The binder covered a stretch of β-strands and adjoining loops on the CRISPR-associated endoribonuclease Cas2 from Gammaproteobacteria, a surface where hydrophobic side chains lay among polar and charged ones.

Target sequence: MRNIWIVCYDISNNKRRYRLDKLLSEYGMRIQFSVYETIVSKDGFNALRNKINSIIDIEEDKVNYYRICRWCQDKVILQGKAKIANNHGFTCIC

Starting minibinder, 64 residues: GRVRRGWGLKLKNGTVYPLASEDDDDEVVVVVNNEEVTVSVSELKSLDALKDNGVHIFEFEVVD

Computed backbone of the complex, before any changes:
């Protein structure tokens, strides 16, 4: 079974950042500066993390991984038909 | 009620990727110290060190 993982990063070195961007593009799509959407199995995610750990400097760089809620995916589709701010069936609380 | 709370990542363009809902007992799976862990929403907010990059934890309501 594959899950969607959002990978967010802050890499302080340009060379490491380029290497990370190249790697992540093999597993998914850049959806924003320093943010990727990846779709991987459990074993694929473990392999991805190991490769990322070999690129980053754990003392200077930050990488966060967020697993997308499977239960929420159908709910997000319903929300996607409503505008976020001032939407008619969805309220954002900031 | 059919209104429930959810928590997700909000991008600069306003898109929200859902991470958890009330039905999941406000828990999210993240990677900490190279291990998958389940954390509460409050712990997740303290881990949101990347909001300067335009990504932050965002609370929303869901209508069924």
């Amino acid at each position: 079974m594959r899950n969607i993982w959002i990978v967010c990063y802050d890499i302080s070195n340009n060379k490491r950042r380029y290497r990370l961007d190249k790697l992540l593009s093999e597993y998914g799509m850049r959806i924003q500066f320093s943010v990727y959407e990846t779709i991987v199995s459990k074993d694929g995610f473990n392999a991805l993390r190991n490769k990322i750990n070999s690129i980053i400097d754990i003392e200077e760089d930050k990488v966060n991984y967020y697993r997308i809620c499977r239960w929420c995916q159908d709910k997000v589709i319903l929300q996607g038909k409503a505008k976020i701010a001032n939407n008619h069936g969805f309220t954002c609380i900031c | 009620g059919r209104v429930r709370r959810g928590w997700g990542l909000k991008l600069k363009n306003g898109t929200v990727y859902p991470l958890a809902s009330e039905d999941d007992d406000d828990e999210v799976v993240v990677v900490v110290n190279n291990e998958e862990v389940t954390v509460s929403v409050s712990e997740l907010k303290s881990l949101d060190a990347l909001k300067d990059n335009g990504v932050h934890i965002f609370e929303f309501e869901v209508v069924d």

All structures described here, and every gain, loss or lack of change, were estimated by computation and not measured. Each variant was made from the running best, initially the starting design, and compared with it. Residues belong to the binder unless assigned to the target.

## Variant 1: positions 49 and 60

Ala49→Val, in the second helix, and Phe60→Leu, in the fifth strand, replaced residues with no stable target contact. The variant ranked better and became the running best. Val49 now met target Lys62, Leu60 met target Val76, and Ala20 gained a backbone hydrogen bond to target Arg67. Added packing may explain the gain, although neither replacement was tested alone.

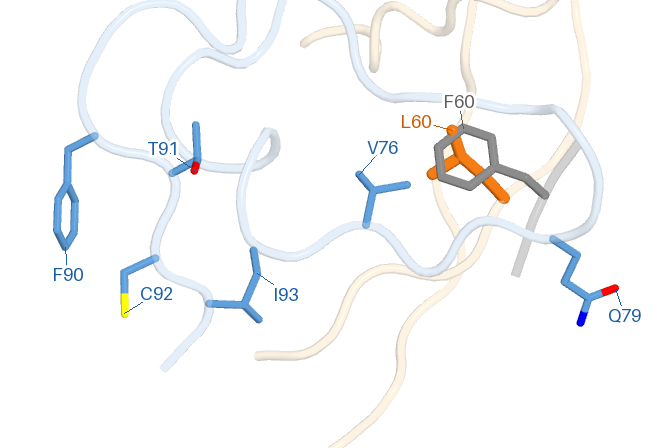
Phe60→Leu near target Val76, Gln79 and Phe90, with the old side chain gray, the new one orange and target residues blue. These views use one predicted model apiece and draw its polar contacts as dashes; the text goes by what most predictions agree on, which may be fewer bonds.

## Variant 2: position 47

Leu47→Asp changed a loop residue that only grazed target Asn64 and Tyr66. The result was a large predicted gain, and the replacement was carried forward. Asp47 formed hydrogen bonds to both residues. A carboxylate can accept such bonds from an amide and a hydroxyl, so it probably suited this polar spot better than leucine.

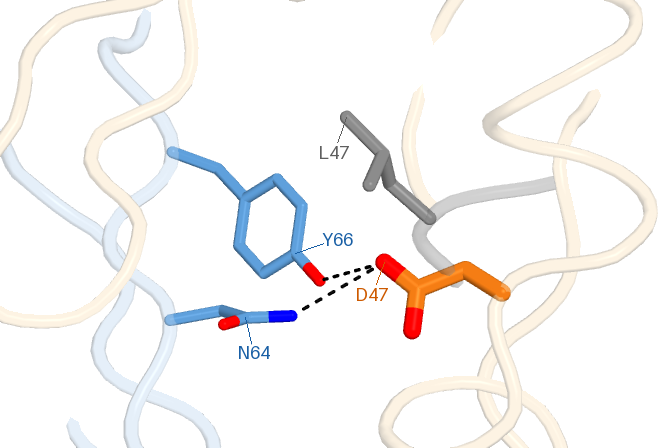
Leu47→Asp beside target Asn64 and Tyr66.

## Variant 3: positions 19 and 50

Leu19→Ala shortened a loop residue that brushed target residues 66–69, while Leu50→Met replaced a helix residue resting on target Tyr66. Predicted binding was greatly reduced, and both were discarded. Ala19 no longer reached that tyrosine, and Met50 hardly did. Poorer hydrophobic cover of its ring, through either replacement or both, was a likely cause.

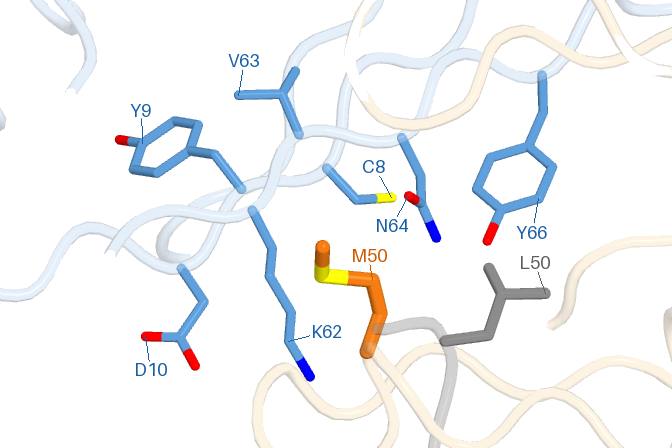
Leu50→Met among target Cys8, Tyr9, Asn64 and Tyr66.

## Variant 4: positions 11 and 12

Leu11→Arg altered a first-strand residue lying against target Ile31, and Lys12→Glu altered the adjacent loop residue, whose backbone bonded to target Gln32. The pair ranked worse and was dropped. Arg11 still touched target Ile31 and added a hydrogen bond to its backbone, and Glu12 kept lysine's contacts, but Asp47 lost its bond to target Asn64. Placing a charge against isoleucine may have cost more than the new bond returned.

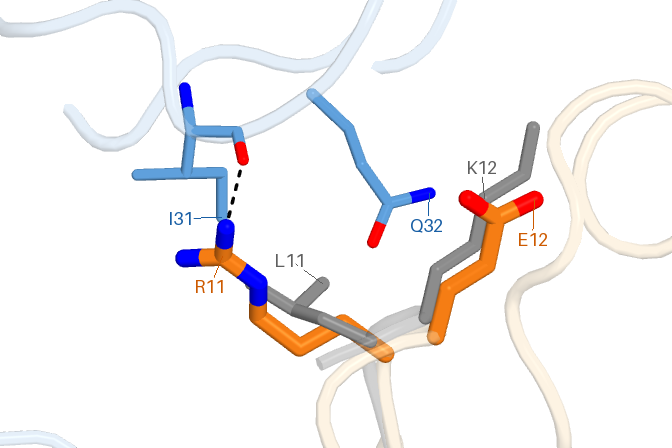
Leu11→Arg and Lys12→Glu beside target Ile31 and Gln32.

## Variant 5: positions 9, 17 and 58

Three strand replacements came together: Leu9→Ile, Tyr17→Arg and Phe58→Ile. Leu9 had touched target Ile6 and Tyr66, and Phe58 target Ala82. Tyr17 had nestled among target Ile6, Ile31 and Ile68 while hydrogen bonding to target Glu37. The combination was predicted to be very harmful and was rejected. The binder could no longer be placed reliably, so its contacts were unknown. Losing an aromatic ring from a hydrophobic patch was one plausible cause.

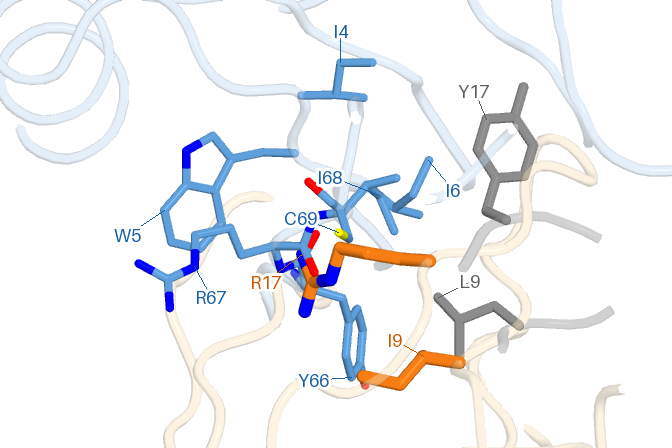
Tyr17→Arg and Leu9→Ile, superimposed on the earlier design's pose, near target Ile6, Tyr66 and Ile68.

## Variant 6: position 61

Glu61→Thr changed a fifth-strand residue that lay against target Ile77 and paired with its backbone. Predicted binding was essentially unchanged, so the running best stood. Thr61 kept both interactions, suggesting that this position worked mainly through its backbone.

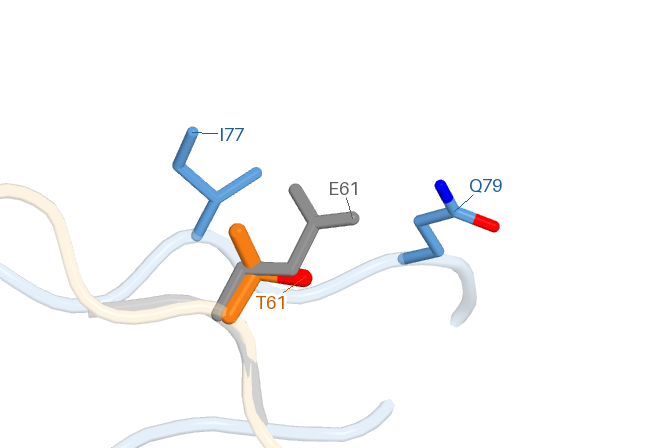
Glu61→Thr beside target Ile77 and Gln79.

## Variant 7: positions 12, 33 and 55

Lys12→Glu, Asn33→Asp and Val55→Ile all fell in loops. Lys12 had contacted target Gln32, Asn33 had shared a backbone hydrogen bond with target Val63, and Val55 had skimmed target Gln32 and Val35. The set was predicted to be harmless but brought no gain and was not kept. Glu12 preserved the old contacts, Asp33 lost its hold, and Ile55 settled against target Val35. Small gains and losses may have cancelled.

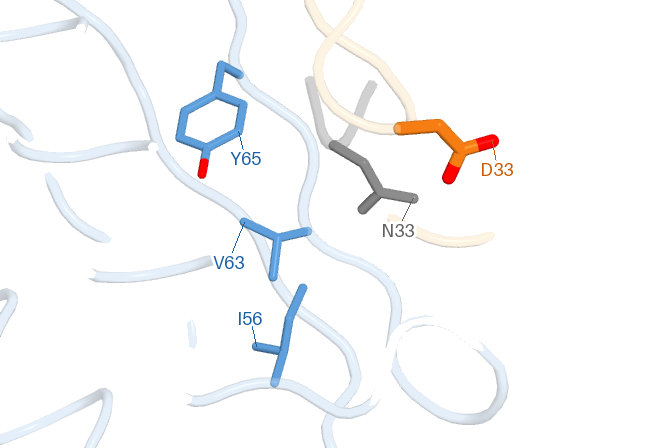
Asn33→Asp near target Ile56, Val63 and Tyr65.

## Variant 8: positions 6, 29 and 61

Gly6→Met, Val29→Pro and Glu61→Thr affected three strands. Gly6 had lacked a lasting contact, Val29 had brushed target Arg67, and Glu61 had paired with target Ile77. Predicted binding improved, and all three entered the running best. Met6 reached target Cys72, Pro29 and Thr61 kept the earlier contacts, and Glu36 gained a salt bridge to target Arg49. Since Thr61 alone had been neutral, methionine's nonpolar contact or proline's stiffer backbone seemed the likelier source.

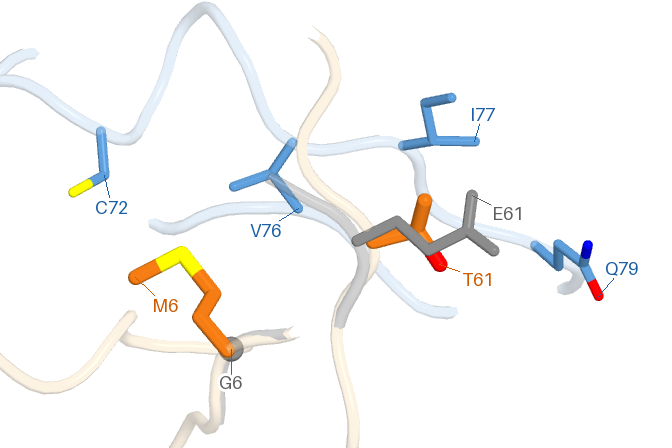
Glu61→Thr and Gly6→Met with target Cys72, Val76, Ile77 and Gln79.

## Variant 9: positions 6 and 20

Met6→Ala trimmed the side chain touching target Cys72, and Ala20→Gly removed a loop methyl group beside target Arg67 and Cys69. A predicted loss followed, leaving the running best in place. Ala6 fell short of the target, and Gly20 retained only its backbone bond to target Arg67. Lost packing at either site, perhaps with extra flexibility from glycine, could account for this.

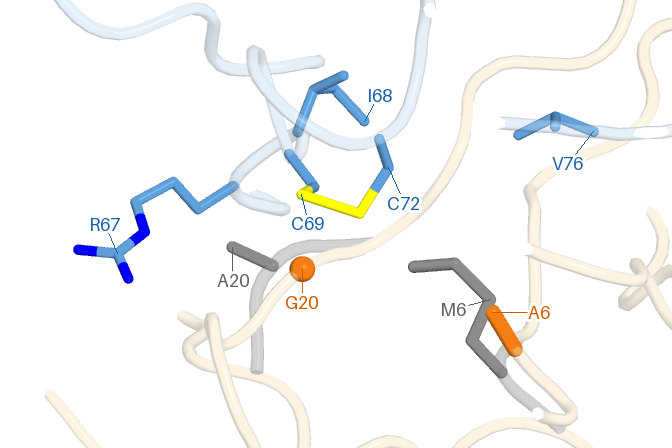
Ala20→Gly and Met6→Ala near target Arg67, Cys69 and Cys72.

## Variant 10: positions 11, 17 and 60

Leu11→Ala, Tyr17→Asp and Leu60→Phe replaced residues that had touched, respectively, target Ile31 and Gln32, the target's isoleucine patch and Glu37, and target Val76. The variant ranked far worse and was set aside. No trustworthy arrangement of the complex emerged. Aspartate would have left the patch uncovered and put a negative charge near target Glu37, though the other replacements may have contributed.

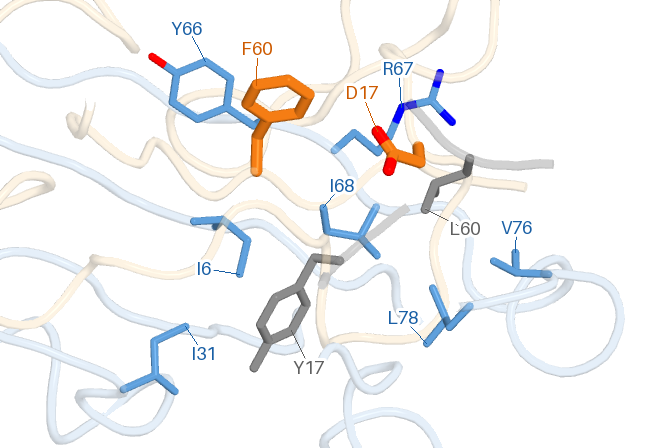
Tyr17→Asp and Leu60→Phe, overlaid on the earlier design's pose, with target Ile6, Ile31, Ile68 and Val76.

## Variant 11: positions 33 and 64

Asn33→Asp changed a residue hydrogen bonded to the backbone of target Asp61 and Val63, while Asp64→Asn changed the terminal residue, which grazed target Lys75. The pair was predicted to be helpful and was retained. Asp33 only brushed target Val63, and Asn64 had no stable contact, so local contacts did not explain the gain. It may have been indirect: Pro29 gained a backbone bond to target Arg67, and Asn34 a hydrogen bond to target Asn53.

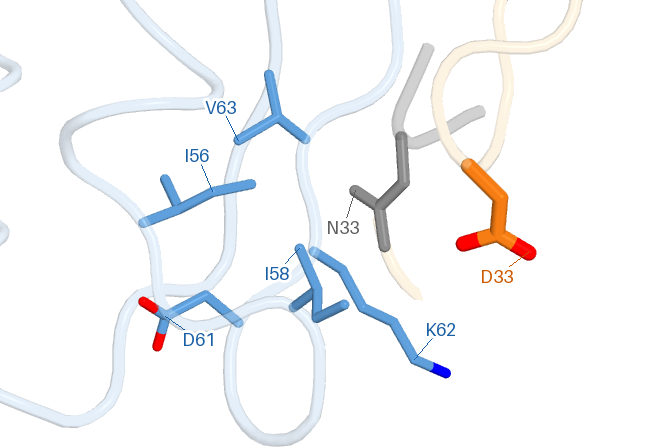
Asn33→Asp near target Asp61, Lys62 and Val63.

## Variant 12: positions 12 and 38

Lys12→Glu, beside target Gln32, accompanied Thr38→Trp, at a fourth-strand site with no persistent contact. The predicted loss was large, and neither was kept. Glu12 held its contacts and Trp38 reached target Asn64, but the binder moved, parting Pro29 from target Arg67 and Val30 from target Tyr66. Because Glu12 had appeared in a neutral variant, tryptophan's bulk was the likelier cause.

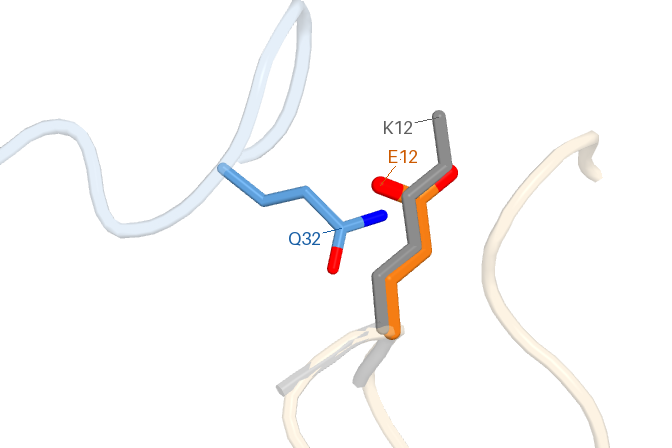
Lys12→Glu beside target Gln32.

## Variant 13: positions 12 and 30

Lys12→Glu, at the target Gln32 contact, was combined with Val30→Ala, which shortened a third-strand residue resting on target Tyr66. This ranked far worse and was discarded. Glu12 behaved as before, but Ala30 lost the tyrosine, the binder sat differently, and Tyr17 lost its bond to target Glu37. Valine's branched side chain had probably helped seat the strand.

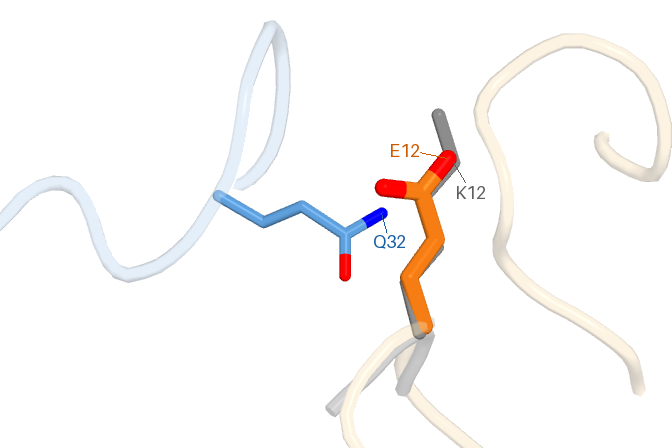
Lys12→Glu with target Gln32.

## Variant 14: positions 55 and 60

Val55→Ile enlarged a residue lightly touching target Gln32 and Val35, and Leu60→Phe enlarged one lying against target Val76. Predicted binding was sharply reduced, so the running best remained. Neither new side chain held a contact, and the binder shifted, separating Met6 from target Cys72 and Asn53 from target Asp10. Ile55 had been tolerated in variant 7 and Phe60 was present at the start, so the combination may have been responsible.

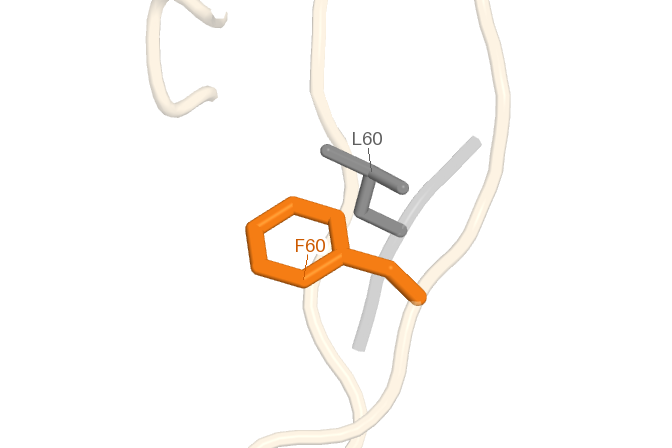
Leu60→Phe, with the old binder superimposed on the new pose and no target residue near enough to draw.

## Variant 15: positions 12 and 60

Lys12→Glu and Leu60→Phe altered the contacts with target Gln32 and Val76, respectively. The variant ranked about the same and was not adopted. Glu12 kept its interactions, while Phe60 made no stable contact. Leucine's packing therefore seemed dispensable here, which suggested that Val49 had mattered more in variant 1 and that Phe60 alone did not explain variant 14.

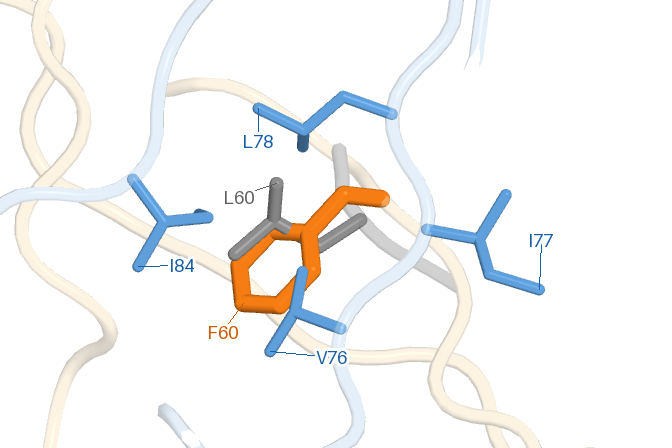
Leu60→Phe near target Val76, Ile77, Leu78 and Ile84.

## Variant 16: positions 12 and 17

Lys12→Glu, next to target Gln32, came with Tyr17→Leu, which replaced the ring contacting target Ile6, Ile31, Glu37, Ile68 and Ala85. The pair was predicted to be harmful and was dropped. Glu12 again kept its contacts, whereas Leu17 touched only target Ile6. Hydrophobicity alone apparently could not replace tyrosine's reach and hydroxyl group.

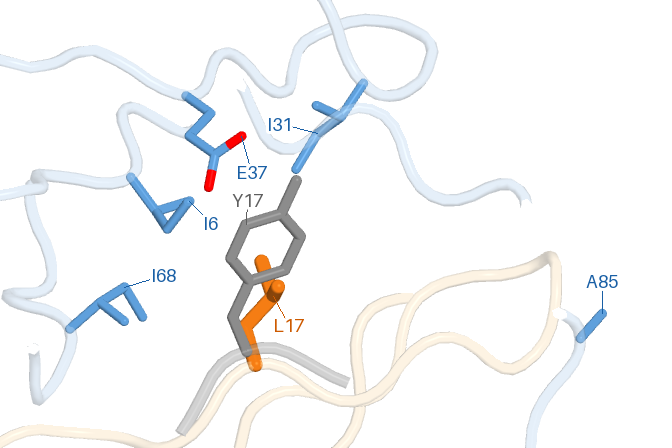
Tyr17→Leu among target Ile6, Ile31, Glu37, Ile68 and Ala85.

## The resulting design

Variant 11 was the overall best, ranking far better than the start with a confidently predicted interface. It carried Gly6→Met, Val29→Pro, Asn33→Asp, Leu47→Asp, Ala49→Val, Phe60→Leu, Glu61→Thr and Asp64→Asn.

Final sequence: GRVRRMWGLKLKNGTVYPLASEDDDDEVPVVVDNEEVTVSVSELKSDDVLKDNGVHIFELTVVN

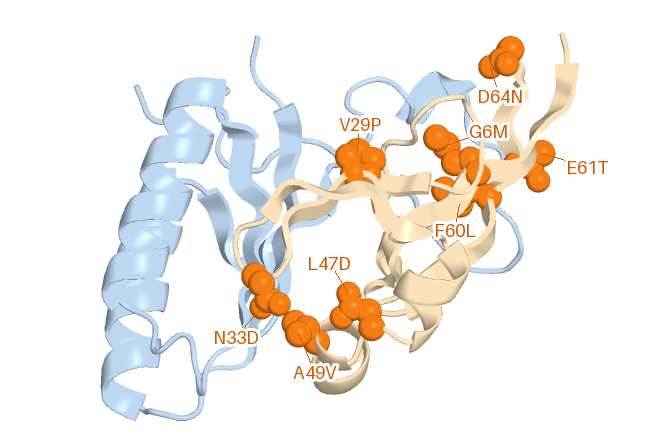
The whole final complex, with the target pale blue, the binder pale orange and side chains that differ from the start as orange spheres.

## What the predictions favored

The predictions favored a binder that paired its backbone with target Tyr65, Arg67, Cys69, Lys75, Ile77, Lys83 and Ala85 and covered two patches with side chains. Around target Tyr66, they favored hydrophobic Val30 and Leu50 beside a small hydrogen bond acceptor, Asp47, the only replacement to give a predicted gain on its own. At target Ile6, Ile31 and Ile68, they favored Tyr17, with its hydroxyl reaching target Glu37 and leucines at positions 9 and 11 alongside. Nonpolar contacts from Met6, Ala20 and Val49 also appeared useful, although all these preferences except Asp47 rested on combined replacements.

Positions 12 and 61, which bonded through their backbones, seemed to tolerate the alternatives tried. The changes to avoid were those that accompanied predicted losses: removing the ring at 17, placing charge against the target's isoleucines, thinning the packing around target Tyr66, adding bulk at 38, and enlarging 55 and 60 together.